Biochemist: The target is a bacterial cytidine deaminase: MTKIPVGGETELPPEGEALLEAARAVQSRAYAPYSRFLVAAALRDENGMIHVGVNVENAAYPNGTCAETAAITAMVTAGAREIAAIAIVGGKGDFCPPCGACRQRIREFARPSALIFLSDENSQRRVHTLGELLPESFGPAHLLSNS

The starting minibinder is: GSELRYYERLLRKLMDKYYPIFYEYLGIQIQVRKNGGNASKKTKKRLKKLRKKLRKLSRKIEKVQAIVAQLRHQ

Computed backbone of the complex, before any changes:
């Protein structure tokens, strides 16, 4: 048995490349003077529209906004309510998966089967499902029980 | 009109074929990650077969997507 290299020959759906490209296109606009770690996200909604976001740091760390949250607020402002897929890029080397809080924010608008596309600085790709990153998650169905 | 509708239907059919294969491929990759990156020779062979199928479908999908985009832009 031998290890499969991380980020090796990973096949992406065509939408994954488009989303990674959209995220990279805005990445330099991130505001990260404290960490110098520029993060961007691009998501596709239920109508096929792409929304982007970048991280915005704050000197009081709890007040920062992650790239994923920024993309979600753009989606909701545009009137959409479902994340079909989301791509996230970080500026310094390795893959930048969403943190725990951002995974839960994504879960509010996404099924566990939703795809999360990542790219590193060498354009290697990784794909996760939300369910892989947030198993047995709390979701809207736990509170919305109308019939 | 009918030309756009034809290619949109074709794109849907290709995607319906693509995603079940993709989720099998991804499911195997997730298991390999959970096992520290270790994969048997049989598992590596299966991943290679699935990746080949996905690449063939992806090329077809990309071509049809370009046609749909052109027709919508008119």
């Amino acid at each position: 048995m031998t290890k499969i290299p991380v980020g090796g020959e990973t096949e992406l759906p065509p939408e994954g490349e488009a989303l990674l490209e959209a995220a990279r296109a805005v990445q330099s606009r991130a505001y990260a003077p404290y960490s110098r770690f520029l993060v961007a996200a691009a998501l596709r909604d239920e109508n096929g529209m792409i929304h982007v976001g970048v991280n915005v740091e704050n000197a009081a760390y709890p007040n920062g906004t992650c790239a994923e949250t920024a993309a979600i607020t753009a989606m909701v402002t545009a009137g959409a309510r479902e994340i079909a897929a989301i791509a996230i890029v970080g500026g310094k080397g390795d893959f930048c998966p969403p943190c725990g809080a951002c995974r839960q924010r994504i879960r509010e608008f996404a099924r566990p089967s939703a795809l999360i596309f990542l790219s590193d600085e060498n354009s290697q790709r990784r794909v996760h499902t939300l369910g892989e990153l947030l198993p047995e998650s709390f979701g809207p169905a736990h509170l919305l029980s109308n019939s | 009109g009918s030309e756009l509708r034809y290619y949109e239907r074709l794109l849907r059919k290709l995607m319906d074929k693509y995603y079940p294969i993709f989720y099998e491929y991804l499911g195997i990759q997730i298991q390999v990650r959970k096992n520290g990156g270790n994969a048997s020779k049989k598992t590596k062979k299966r991943l290679k077969k699935l990746r080949k199928k996905l690449r063939k479908l992806s090329r077809k999908i990309e071509k049809v997507q370009a046609i749909v985009a052109q027709l919508r832009h008119q």

Structural biologist: Every structure and effect discussed here comes from a computed prediction, not a measurement.

Biochemist: The first mutant is L47G. Binder Leu47, in helix 2, has no lasting contact with the target. Is the swap harmful or helpful?

Structural biologist: Very harmful, by the prediction, which finds no reliable bound arrangement. Contacts don't explain this, though glycine may destabilize the helix. The starting design remains the parent, the best so far.

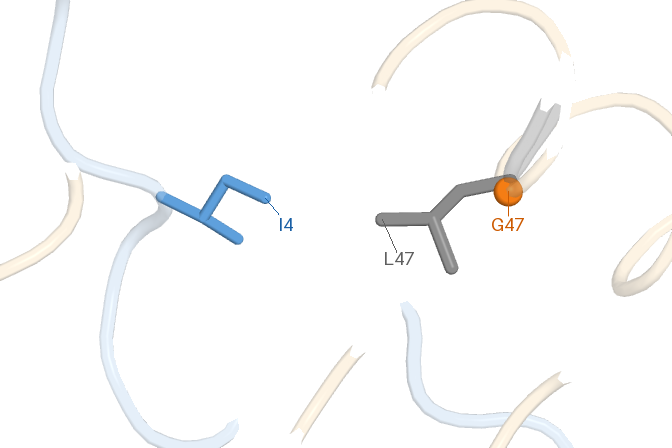
L47G is overlaid on the parent's pose near target Ile4, with the old side chain gray, the new residue orange and the target blue. Dashes in these pictures mark polar contacts in a single prediction; the discussion ignores those that don't recur across predictions.

Biochemist: Ser58, in binder helix 2, only grazes target Glu11, Leu12 and Pro14. Does S58K strengthen binding?

Structural biologist: Yes, it strengthens predicted binding. The lysine forms salt bridges with target Glu11 and Glu17, hydrogen-bonds to the Leu12 backbone and rests against Pro14 and Glu17. A long, positive side chain seems to suit this acidic patch, although binder Tyr23 loses its hydrogen bond to the target's Ser113 backbone. S58K is carried forward.

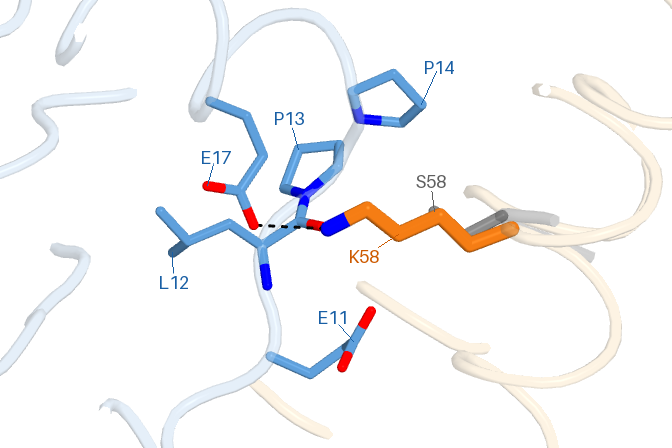
S58K is shown with target Glu11, Leu12, Pro13, Pro14 and Glu17.

Biochemist: His73, at the end of binder helix 2, makes no consistent target contact. Does H73N show enhanced affinity over the parent?

Structural biologist: No, computed affinity is comparable. A few contacts shift elsewhere, but asparagine doesn't engage the target either, probably because it lies too far away. The parent stays.

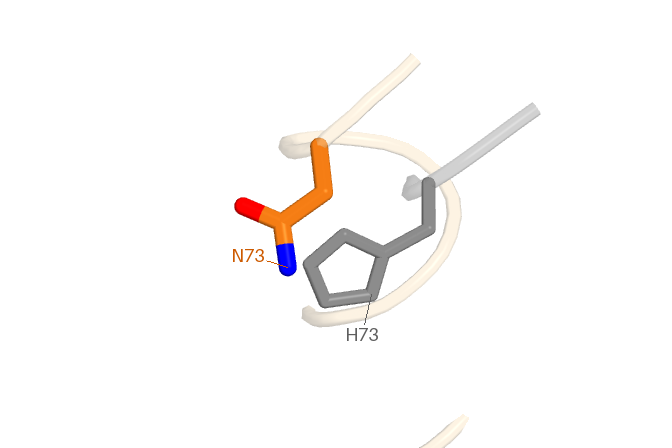
H73N is shown with no target residue near enough to draw.

Biochemist: Binder Leu26, in helix 1, lies against target Val127, and binder Arg55, in helix 2, forms a salt bridge with target Glu11. Is L26E with R55P likely to strengthen binding?

Structural biologist: No, it is expected to weaken it greatly, and no convincing complex emerges. Glutamate puts a charge against a hydrophobic side chain, while proline removes a salt bridge and tends to break helices. Either could be responsible.

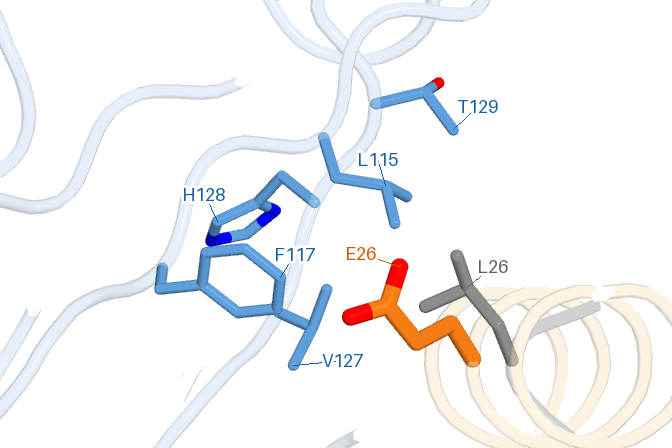
L26E is overlaid on the parent's pose near target Leu115, Phe117 and Val127.

Biochemist: Tyr25, in binder helix 1, leans on target Glu11 and hydrogen-bonds to its backbone. Is Y25Q an improvement over the parent?

Structural biologist: No, it's predicted to be on par, so tyrosine stays. Glutamine keeps that hydrogen bond and touches target Thr10, which suggests that the ring is dispensable when another side chain can reach the backbone.

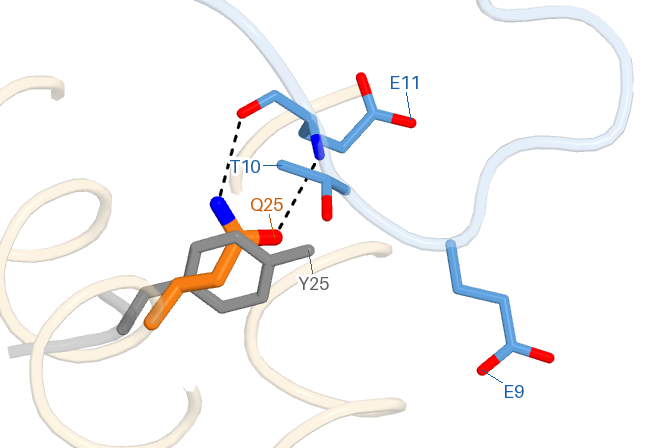
Y25Q is shown with target Glu9, Thr10 and Glu11.

Biochemist: Arg51, in binder helix 2, lies against target Glu9 and forms a salt bridge with it. Is the binder worse after R51K?

Structural biologist: No, modelled binding is about the same. Lysine hydrogen-bonds to the backbone of target Glu9, so another long, positive residue can apparently stand in. The parent keeps arginine.

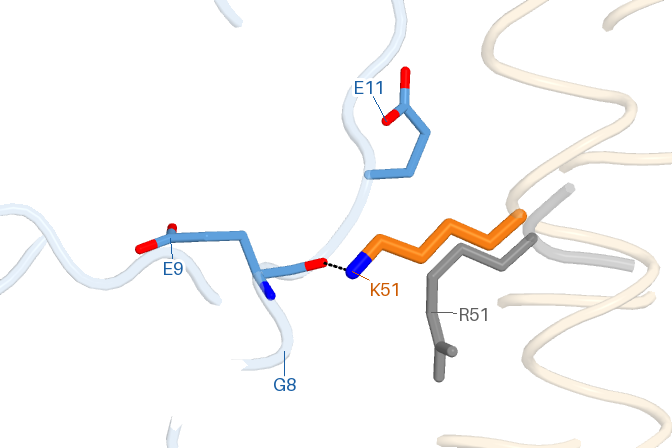
R51K is shown with target Gly8, Glu9 and Glu11.

Biochemist: R51V replaces that same partner of target Glu9 with valine. Harmful or helpful?

Structural biologist: Strongly harmful, the prediction says, with no dependable placement on the target. This parent may rely on a polar link to target Glu9, which valine's short, nonpolar side chain cannot supply.

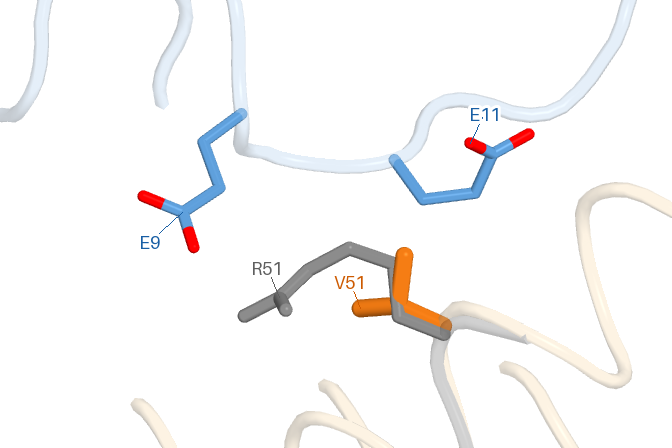
R51V is overlaid on the parent's pose near target Glu9 and Glu11.

Biochemist: Gly37, in the loop between the binder's helices, just brushes target Thr2. Does G37F strengthen binding?

Structural biologist: No, predicted binding gets much weaker, and the binder's position becomes uncertain. So faint a contact hardly explains that. The loop may need a backbone shape that glycine adopts easily, or lack room for a ring.

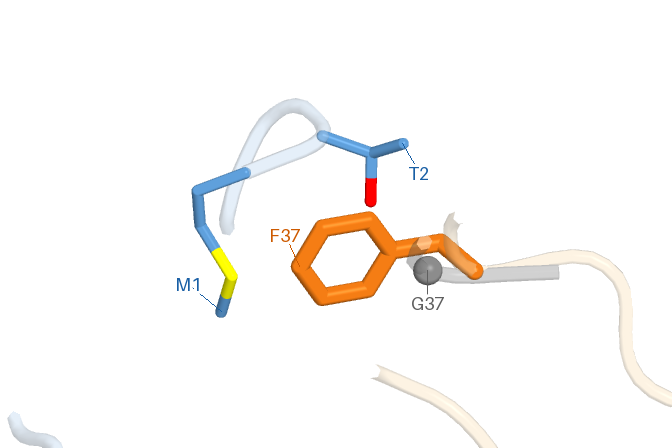
G37F is overlaid on the parent's pose near target Met1 and Thr2.

Biochemist: In binder helix 1, Phe22 nestles against target Pro13, Leu115 and Val127, and its neighbour Tyr23 also meets that leucine. Does F22V with Y23I enhance affinity?

Structural biologist: No, computed affinity is sharply diminished, with no credible bound structure. Valine probably cannot cover the hydrophobic patch as the ring does, and both new residues are beta-branched, which helices tend to disfavor. Their effects can't be separated here.

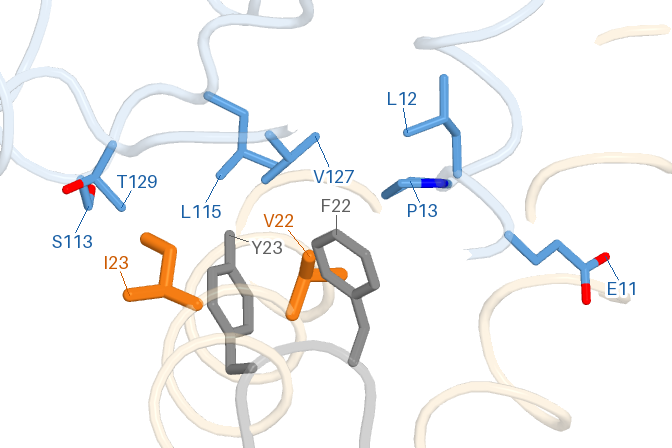
F22V and Y23I are shown with target Pro13, Ser113, Leu115 and Val127.

Biochemist: Lys44, early in binder helix 2, has no stable target contact in this parent. Is K44V likely to strengthen binding?

Structural biologist: Yes, likely, according to the prediction. Valine settles against target Ile4. Binder Val32 now meets target Val6, and binder Gly37 forms a backbone-to-backbone hydrogen bond with that same residue, while binder Arg51 stops lying against target Glu9. A small hydrophobic side chain seems to help seat the target's N-terminal stretch beside the binder's loop. K44V joins S58K in the parent.

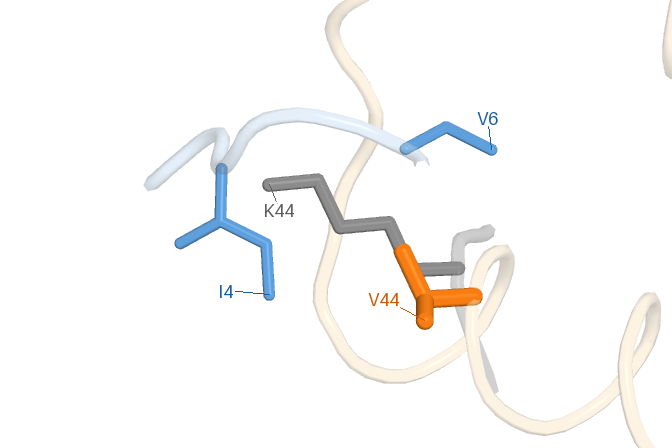
K44V is shown with target Ile4 and Val6.

Biochemist: Binder Tyr23 now touches target Leu115 and again bonds to the Ser113 backbone, while binder Leu47 rests on target Val6. Is Y23L with L47Y an improvement?

Structural biologist: No, it's a predicted step backward. Binder Leu23 has no lasting contact, Tyr47 lies against target Ile4 instead, and the backbone bond between binder Gly37 and target Val6 disappears. New contacts form elsewhere, including binder Ala39 with target Thr2. The bulkier residue at 47 may shift the target's N-terminal stretch, but neither swap is tested alone.

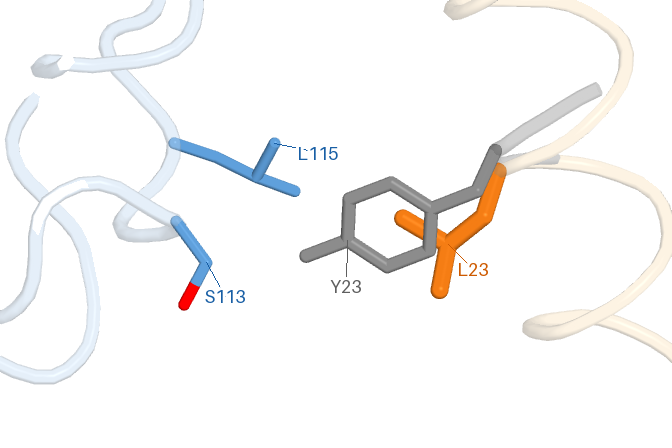
Y23L is shown with target Ser113 and Leu115.

Biochemist: Y23W changes that same tyrosine beside target Ser113 and Leu115, and I30Y replaces a helix 1 residue that touches target Glu132. Is the binder worse with both?

Structural biologist: Yes, it is predicted to bind far worse, with no trustworthy pose. Both side chains grow, so crowding is plausible, though I can't assign it to either position.

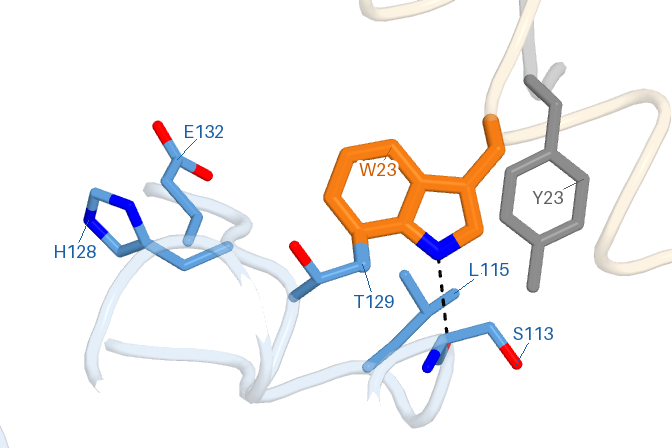
Y23W is shown with target Ser113, Leu115, His128, Thr129 and Glu132.

Biochemist: In binder helix 2, Glu62 currently has no persistent contact, and Gln65 only skims target Pro14. Is E62Y with Q65M harmful or helpful?

Structural biologist: Helpful, going by the prediction. Binder Tyr62 sits against target Pro14, which the methionine still only skims. Aromatic rings pair well with proline, and removing a negative charge near target Glu17 may help, but neither swap can take sole credit. The gain comes despite binder Tyr19 and Tyr23 losing hydrogen bonds to target Glu15 and Ser113, respectively. Both swaps enter the parent.

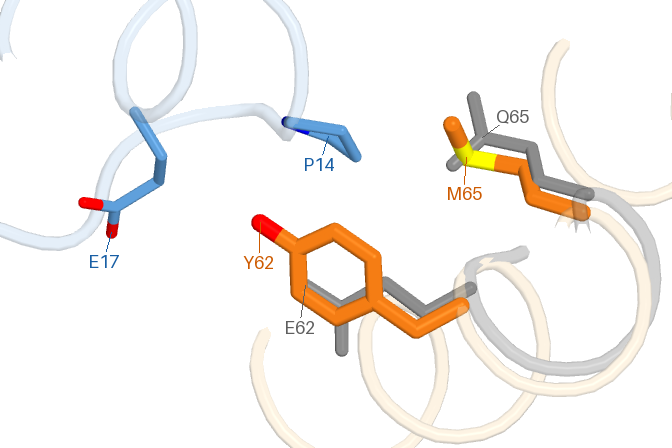
E62Y and Q65M are shown with target Pro14 and Glu17.

Biochemist: Tyr18, in binder helix 1, hydrogen-bonds to the backbone of target Leu12 and presses on Pro13. Does Y18A strengthen binding?

Structural biologist: No, modelled binding gets much weaker. Alanine loses both interactions and touches target Pro14 instead. Binder Met15 and Tyr19 pick up contacts nearby, while binder Val32 leaves target Val6. The tyrosine's ring and hydroxyl probably anchor this target loop.

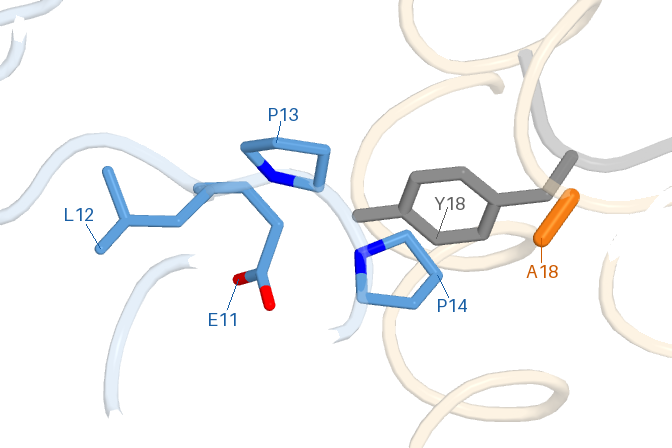
Y18A is shown with target Glu11, Leu12, Pro13 and Pro14.

Biochemist: Asn38, in the binder's loop, lies against target Ile4, and binder Arg51 now only grazes target Gly7, Gly8, Glu9 and Glu11. Does N38E with R51V enhance affinity?

Structural biologist: No, predicted affinity is comparable, and the parent stays. Glutamate keeps the contact with target Ile4, and valine just brushes target Glu11. R51V alone is very damaging in the earlier parent, where the arginine holds a salt bridge. With that bridge already gone and other contacts in place, the position may matter less, although compensation by N38E is also possible.

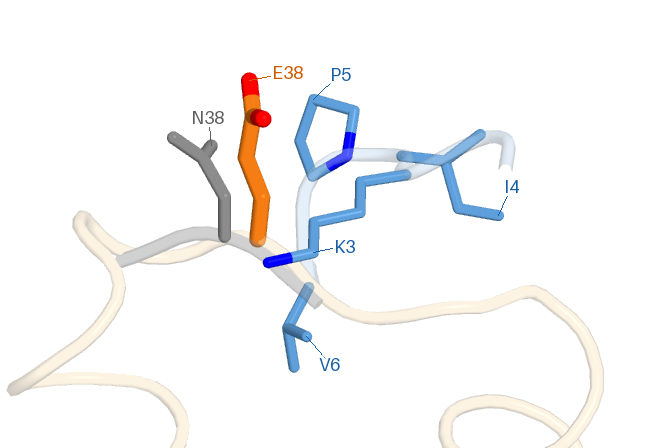
N38E is shown with target Lys3, Ile4, Pro5 and Val6.

Biochemist: Binder Tyr23 makes only glancing contact with target Leu115 in this parent. Is Y23K likely to strengthen binding?

Structural biologist: No, it's predicted to be neutral, and it isn't kept. Lysine finds no regular partner, and binder Arg33 loses a hydrogen bond to target His128 while binder Arg55 settles against target Glu11. The tyrosine seems to add little here. That casts suspicion on the swaps paired with changes at 23 earlier, though those have different parents.

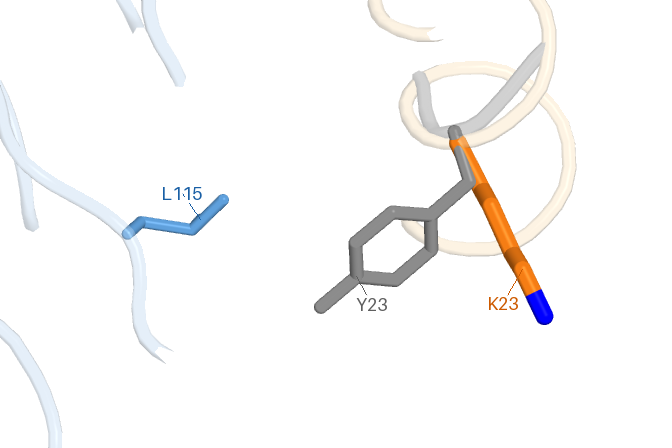
Y23K is shown with target Leu115.

Biochemist: Binder Phe22 still covers target Pro13, Leu115 and Val127, and binder Asn38 touches target Ile4. Is F22A with N38E an improvement?

Structural biologist: No, it's a large step backward in the prediction, leaving no well-defined complex. Since N38E is tolerated alongside R51V, the likelier cause is losing the ring that spans the target's loop and strands.

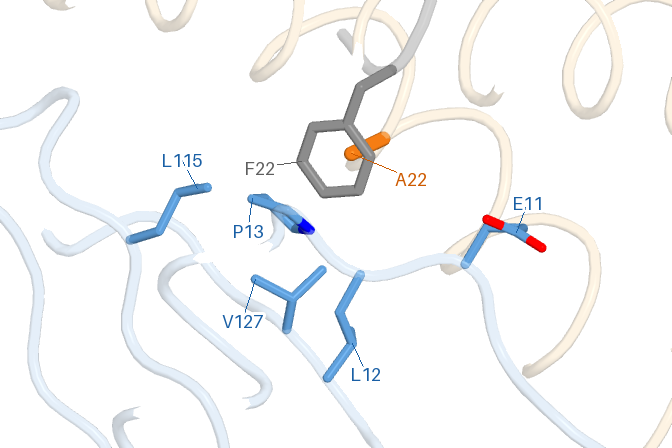
F22A is shown with target Pro13, Leu115 and Val127.

Biochemist: Which design comes out best overall?

Structural biologist: The one carrying S58K, K44V, E62Y and Q65M. Its predicted binding ranks far above the start's, and its interface is modelled with confidence.

Its sequence is: GSELRYYERLLRKLMDKYYPIFYEYLGIQIQVRKNGGNASKKTVKRLKKLRKKLRKLKRKIYKVMAIVAQLRHQ

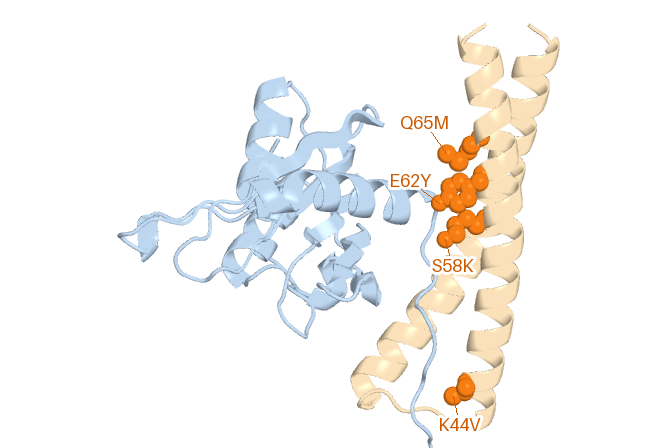
The whole final complex is shown with the target pale blue, the binder pale orange and the side chains that differ from the start as orange spheres.

Biochemist: So what does this target want from a binder?

Structural biologist: The predictions favor aromatic anchors on binder helix 1: tyrosine at 18 for target Leu12 and Pro13, and probably phenylalanine at 22 for target Pro13, Leu115 and Val127. Binder Leu26 and Ile30 extend that surface, and Arg33 bonds to target Val127, His128 and Glu132, though no mutant isolates their contributions.

On helix 2, they favor lysine at 58 for target Glu11 and Glu17, and hydrophobic Val44 and Leu47 for target Ile4 and Val6. Tyrosine at 62, over target Pro14, is favored together with methionine at 65. The binder's loop pairs with the target's N-terminal backbone and fares much better with glycine than phenylalanine at 37.

Binder positions 25 and 73 accept polar replacements, and 23 accepts lysine, while tolerance at 51 seems to depend on the surrounding design. The predictions argue against shrinking the aromatic anchors or putting glycine at 47. Less certainly, because the evidence comes from paired swaps, they also disfavor a negative charge at 26, proline at 55 and bulky rings at 30 or 47.